The target was an Arm DNA-binding domain-containing protein from Bacteroides.

Target sequence: MEEQYFFNEVQARFHLRKPKANKPTNIYLVCRINGKQVKLSTGVKVYPEHWNEEKQEAYISCRLSELDNRNNTITNEKLTELKASFVEYKYYLCQHPNEMEQGVELLRKFIYKDTMVKKQETENAIHWLRNAIIADKNIGESTRADYIKQIKFFEIFLNETGRCPISFSDINLPLSLIHISEPTRLELEHLV

Starting minibinder sequence: MNKYELFAAMAEYLIQLFSSFFDFDQDKVFDLLDEYEDADEKDKKKLEKEISKIILKNLKKLQ

All structures and binding changes described here were computed, not measured, with each outcome reflecting how a structure prediction model judged that variant's interface.

## Mutant 1: L14M

L14, in the binder's first helix, rested against target A125 and L129. Per the model, L14M probably boosted affinity, and it became the current lead. The methionine reached target F154 instead, while binder F18 lost its contact with that ring. A longer, unbranched side chain may have fitted this hydrophobic surface more easily.

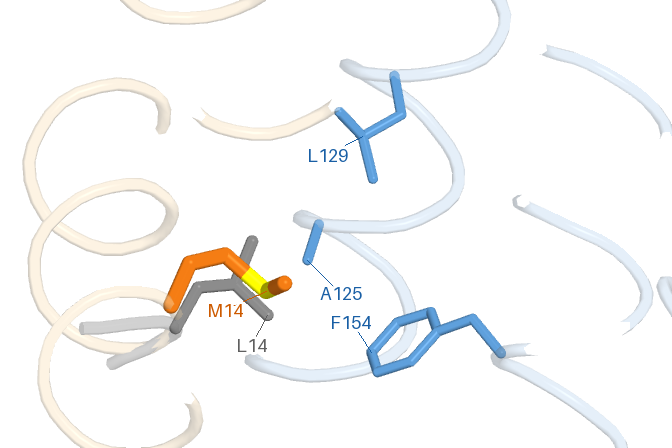
L14M is shown with target A125, L129 and F154, with the old side chain gray, the new one orange and target residues blue. The close-ups each come from a single predicted structure, whose polar contacts are dashed; a bond that most other predictions lack is treated as absent in the text.

## Mutant 2: M14A/L62Y

Binder M14 touched target F154, and L62, in helix 3, lay against target F154 and F157. The M14A/L62Y form was predicted to grip the target far less tightly and was dropped. The model could not place it reliably. Alanine may have left a gap, or tyrosine may have crowded the aromatic patch.

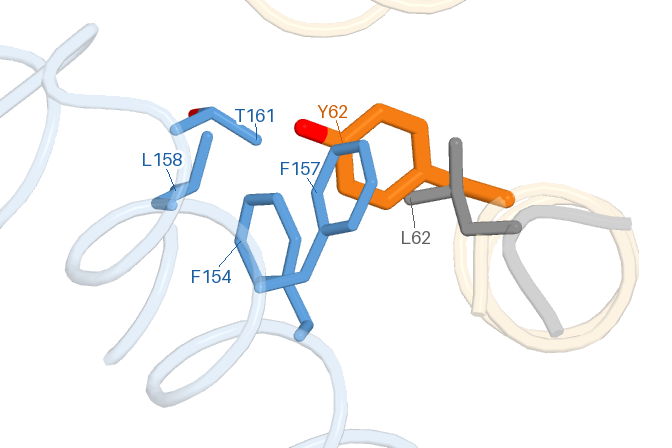
L62Y is laid onto the lead's pose beside target F154, F157, L158 and T161.

## Mutant 3: Q26V

Q26, at the start of binder helix 2, leaned on target Y28 and hydrogen-bonded to the backbone of target K39 and S41. The model indicated that Q26V weakened the interface, so glutamine stayed. Valine kept only the Y28 contact, and the binder shifted, losing salt bridges to target K18 and D136. A branched side chain with no polar group may have sat poorly against these strands.

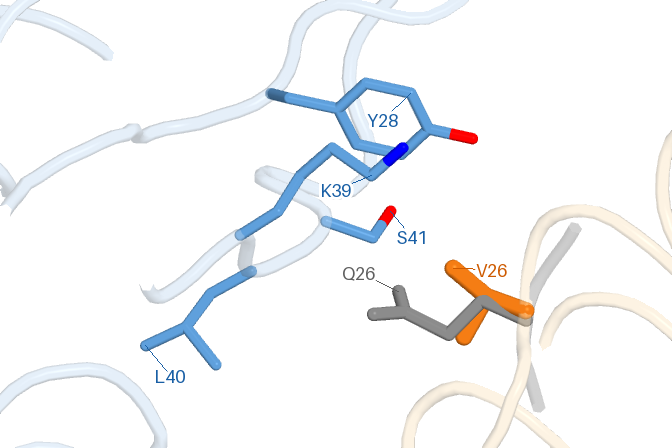
Q26V is shown with target Y28, K39, L40 and S41.

## Mutant 4: M10N/K49A

Binder M10, in helix 1, contacted target A125 and W128, while K49, in helix 3, only grazed target D136. For predicted binding, M10N/K49A was beneficial, and it became the current lead. N10 retained the W128 contact, and A49 remained marginal. Elsewhere, binder I55 met W128 and Y13 bonded to the backbone of target K118, although M14 left F154. The helices may have settled differently around the smaller residues.

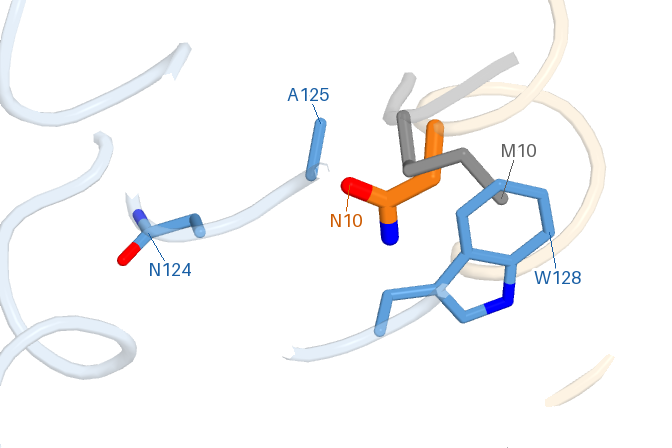
M10N is shown with target N124, A125 and W128.

## Mutant 5: N10M

Binder N10 sat against target W128. Per the model, restoring methionine with N10M probably lowered affinity, and the lead kept asparagine. M10 regained target A125, but binder Y13 lost it, and the salt bridge from binder D23 to target R108 disappeared. Because A49 was present in both designs, this comparison isolated a preference for asparagine, perhaps because it left its neighbors more room.

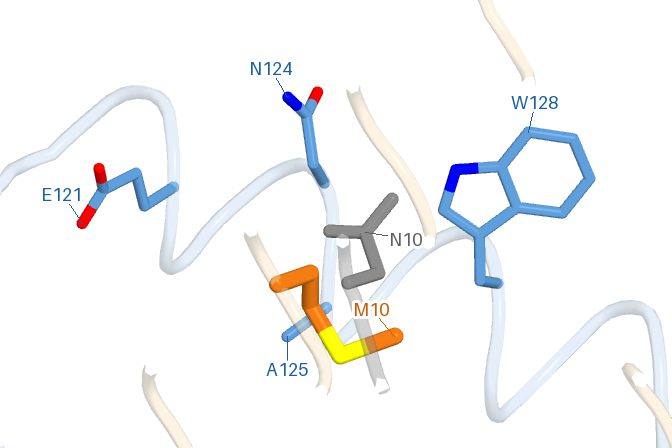
N10M is shown with target E121, N124, A125 and W128.

## Mutant 6: D23K/Q63R

D23, in the loop after binder helix 1, formed a salt bridge with target R108. The binder's last residue, Q63, hydrogen-bonded to target Q150 and touched F153. The D23K/Q63R form was predicted to hold the target far less tightly and was set aside. Both new side chains made only glancing contact. Placing a positive charge beside R108 was a plausible cause, though the lost Q150 bond may also have mattered.

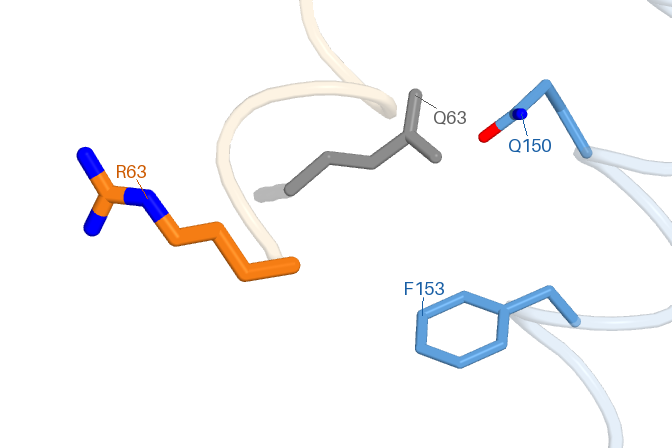
Q63R is shown with target Q150 and F153.

## Mutant 7: E12F/I15R

In binder helix 1, E12 paired with target K45, and I15 brushed target S41. The model indicated that E12F/I15R greatly weakened the interface, leaving the lead unchanged. No dependable binding arrangement emerged. Removing an acid and adding a base probably suited this lysine-bearing part of the target poorly.

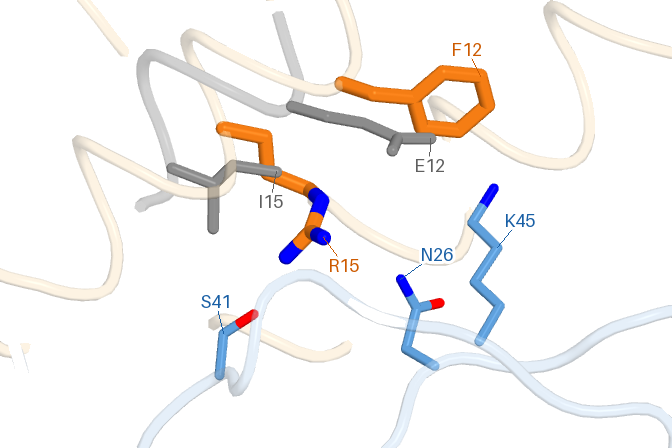
E12F/I15R is laid onto the lead's pose beside target N26, S41 and K45.

## Mutant 8: Q26E

Binder Q26 still contacted target Y28 and bonded to the backbone of target K39 and S41. For predicted binding, Q26E was strongly detrimental, and it was discarded. Glutamate merely touched S41. Although nearly the same shape as glutamine, it cannot donate hydrogen bonds when charged, and its charge may have been unwelcome near backbone carbonyls.

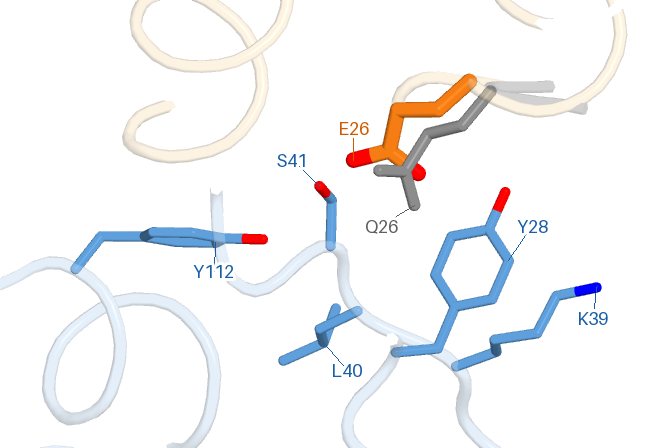
Q26E is shown with target Y28, K39, L40, S41 and Y112.

## Mutant 9: F7Y/D27M/A49R

Binder F7, in helix 1, lay against target W128, and A49 skimmed target D136. Binder D27, in helix 2, hydrogen-bonded to target Y28 and formed a salt bridge with K39. Per the model, F7Y/D27M/A49R probably lowered affinity sharply, and none of the changes was kept. The binder's position became uncertain. Methionine could replace neither of D27's polar interactions, which made it a likely but unproven cause.

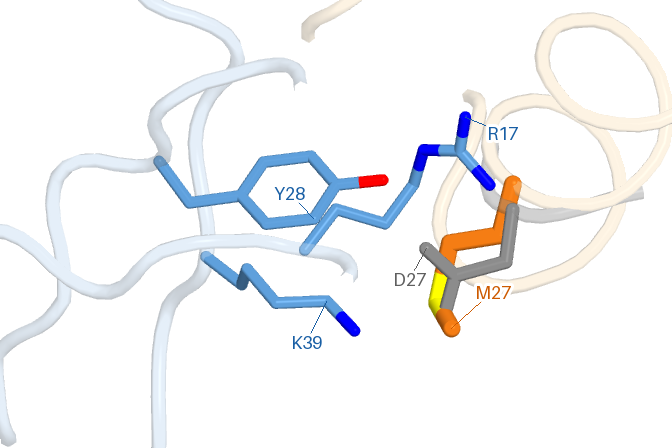
D27M is laid onto the lead's pose beside target R17, Y28 and K39.

## Mutant 10: S19Q

S19, near the end of binder helix 1, touched target Y112 and bonded through its own backbone to target R108. The S19Q form was predicted to grip the target more tightly and became the current lead. Glutamine preserved those contacts, reached target L40, and hydrogen-bonded to Y112 and the backbone of K39 and S41. Its length and amide group apparently let it bridge a target strand and helix in a way serine could not.

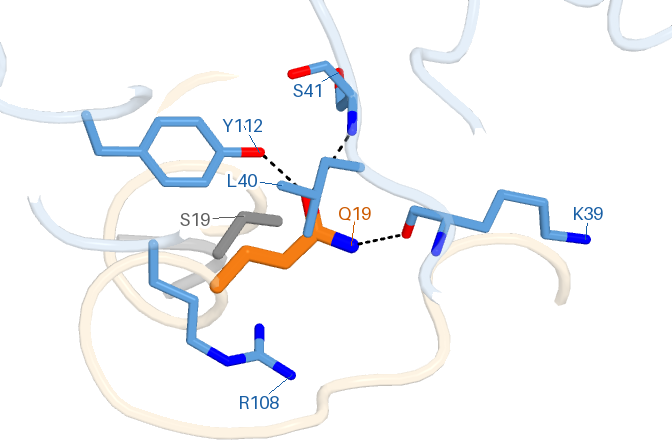
S19Q is shown with target K39, L40, S41, R108 and Y112.

## Mutant 11: F21Y/D34E/K60N

Binder F21, ending helix 1, nestled against target F157 and R163. In helix 2, D34 paired with target R17 and K18, and in helix 3, K60 touched target Q150. The model indicated that F21Y/D34E/K60N greatly weakened the interface, so the lead stood. Y21 lost R163, E34 kept its salt bridge only to R17, and N60 made no lasting contact. These modest losses may have added up, but none clearly explained so large a drop.

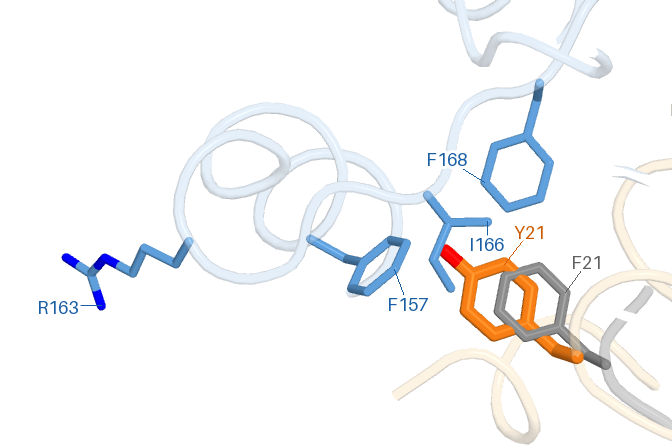
F21Y is shown with target F157, R163, I166 and F168.

## Mutant 12: Q16L/L17F/F30Y

In binder helix 1, Q16 touched target Y112, and L17 met target F154 and L158. Binder F30, in helix 2, covered target R17, N26, Y28 and S41. For predicted binding, Q16L/L17F/F30Y was beneficial, and all three changes entered the lead. L16 extended its contacts to target S41 and G43, F17 kept leucine's partners, and Y30 added a hydrogen bond to S41. Fuller hydrophobic contact and the new hydroxyl could both have helped.

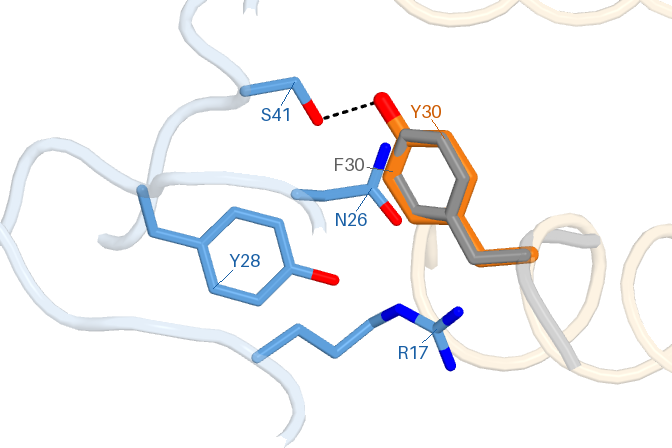
F30Y is shown with target R17, N26, Y28 and S41.

## Mutant 13: F22S/K57E

Binder F22, in the loop after helix 1, bonded through its backbone to target R108, while K57, in helix 3, had no consistent target partner. Per the model, F22S/K57E probably reduced affinity greatly, and it was dropped. The complex could not be modelled with confidence. Direct contacts did not explain this, since serine could make the same backbone bond. The phenyl ring may have supported the binder's own fold.

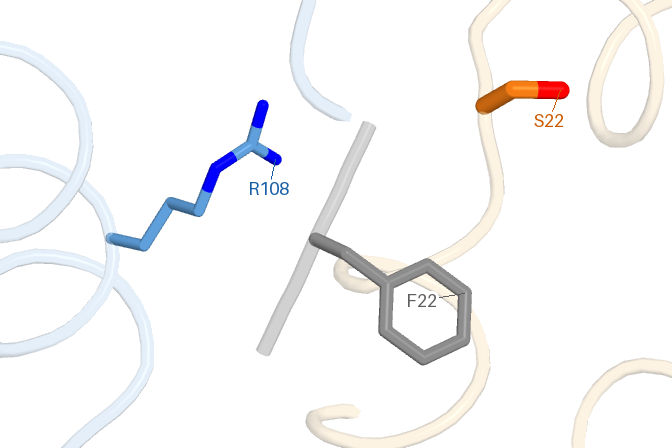
F22S is laid onto the lead's pose beside target R108.

## Mutant 14: S20A/Q26P/S52A

Binder S20, in helix 1, touched target Y112, and Q26 contacted target Y28 and bonded to the K39 backbone. Binder S52, in helix 3, grazed target L129 and A132. The S20A/Q26P/S52A form was predicted to hold the target more tightly and became the current lead.

A20 stayed against Y112, P26 kept only Y28, and A52 remained peripheral. Binder D25, D31 and D38 gained salt bridges to target K39, K18 and K23, respectively. Alanine favors helices and proline suits a helix's first turn, so the gain may have been partly structural. Binder Q19 already bonded to the K39 backbone, perhaps making Q26's bond dispensable.

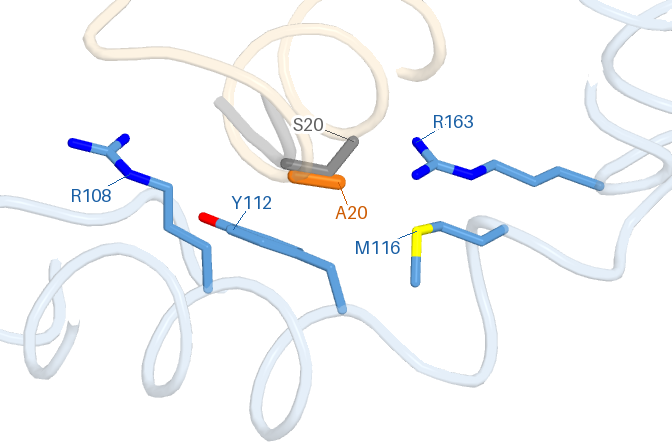
S20A is shown with target R108, Y112, M116 and R163.

## Mutant 15: F22W/Y30F/L59T

Binder F22 made its backbone bond to target R108, and Y30 hydrogen-bonded to target S41. Binder L59, in helix 3, rested on target Q150, I151 and F154. The model indicated that F22W/Y30F/L59T weakened the interface, and the lead was retained. W22 preserved the backbone bond, F30 lost the bond to S41, and T59 bonded to Q150 but no longer reached I151. The missing hydroxyl at 30 or the reduced hydrophobic bulk at 59 may have been responsible.

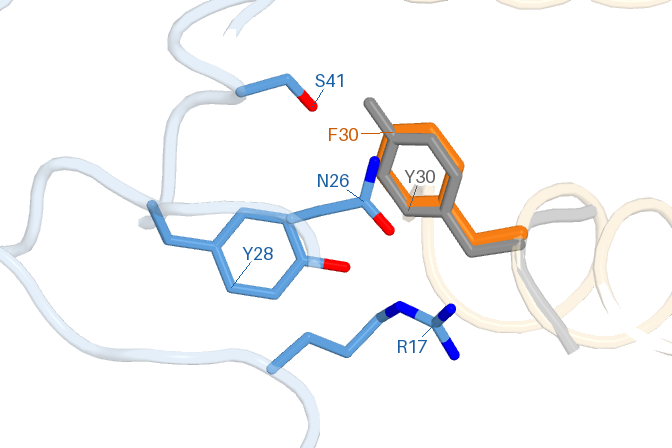
Y30F is shown with target R17, N26, Y28 and S41.

## Mutant 16: Y13K/P26W/L56W

Binder Y13, in helix 1, lay among target T115, E121, T122 and A125, hydrogen-bonding to T122 and the T115 backbone. Binder P26 touched target Y28, and L56, in helix 3, met target L129, I133, Y147 and I151. For predicted binding, Y13K/P26W/L56W was strongly detrimental, and it was not kept. K13 found no stable partner, W26 spread onto target L40 and S41, W56 lost L129, and the binder moved. Losing the tyrosine anchor while accommodating two bulky rings probably disturbed the fit.

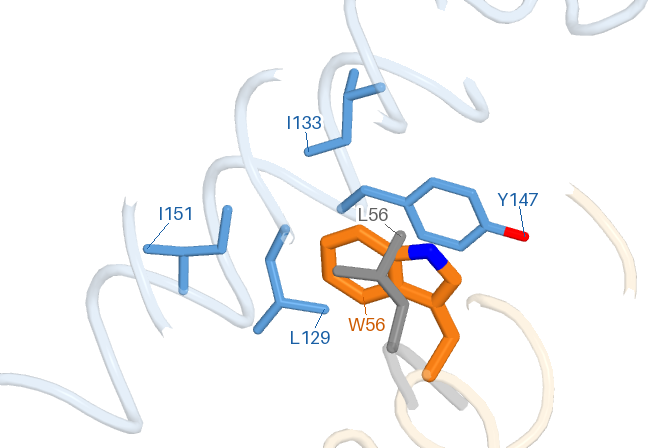
L56W is shown with target L129, I133, Y147 and I151.

## Mutant 17: F7W/E12P/I55T

Binder F7 contacted target W128, E12 paired with target K45, and I55, in helix 3, lay against target W128 and L129. Per the model, F7W/E12P/I55T probably lowered affinity steeply, so the lead stood. No convincing placement was found. Proline in the middle of helix 1 could have distorted it as well as removing the salt bridge, and the other changes may have upset the fit around W128.

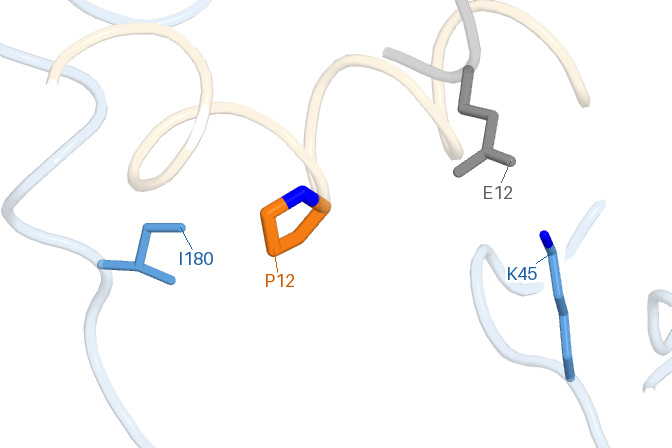
E12P is laid onto the lead's pose beside target K45 and I180.

## Mutant 18: Q19D/F21H/K60L

Binder Q19 linked target K39, L40 and S41 with R108 and Y112. Binder F21 touched target M116, F157 and R163, and K60 brushed target Q150. The Q19D/F21H/K60L form was predicted to grip the target less tightly and was set aside. D19 still bonded to S41 and R108 but lost L40 and the bonds to K39 and Y112. H21 kept only F157, while L60 settled against Q150. The shorter reach at 19 and the smaller, more polar ring at 21 probably outweighed that added contact.

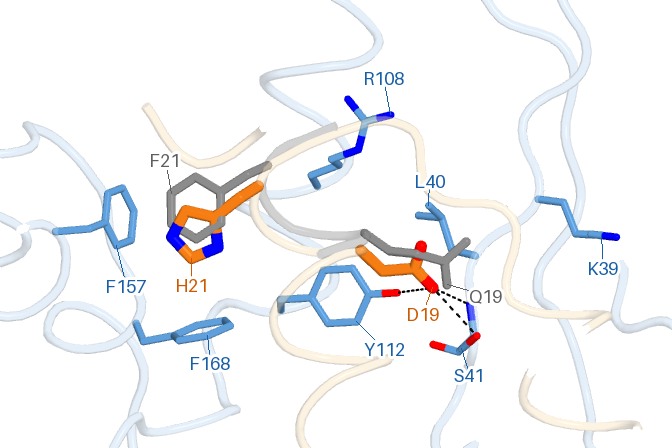
Q19D and F21H are shown with target K39, L40, S41, R108, Y112, F157 and F168.

## The final design

Mutant 14 was the best design overall, with a confidently modelled interface and far better predicted binding than the start. It carried M10N, L14M, Q16L, L17F, S19Q, S20A, Q26P, F30Y, K49A and S52A.

Final sequence: MNKYELFAANAEYMILFFQAFFDFDPDKVYDLLDEYEDADEKDKKKLEAEIAKIILKNLKKLQ

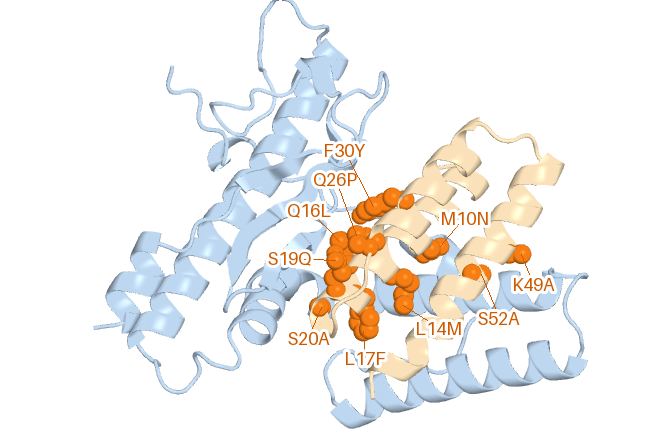
The final complex is shown with the target pale blue, the binder pale orange and side chains that differ from the start as orange spheres.

## What the predictions favored

Against the target's helices, the predictions favored hydrophobic side chains of well-matched size. Binder M14, F17, F21, L59 and L62 covered the patch around target F154 and F157, while F7, I55 and L56 lined the surface around W128 and L129. Binder Y13 supplied both a ring and hydrogen bonds near target T122, and position 10 did better with asparagine than methionine.

Along the target's strands, the predictions favored precisely placed polar groups: glutamine at binder position 19, and tentatively tyrosine at 30, with leucine nearby at 16. Binder acids at 12, 25, 27, 31, 34, 37 and 38 complemented target R17, K18, K23, K39 and K45. Single changes supported M14, N10 and Q19, whereas the other additions, including P26, succeeded only in combination.

The clearest things to avoid were glutamate and valine at binder position 26, each unfavorable when it replaced glutamine. Combined changes also argued, less decisively, against removing acids near the target's basic residues, replacing Y13, F21 or F22, putting proline within helix 1, or markedly shrinking or enlarging the hydrophobic residues at 14, 56, 59 and 62.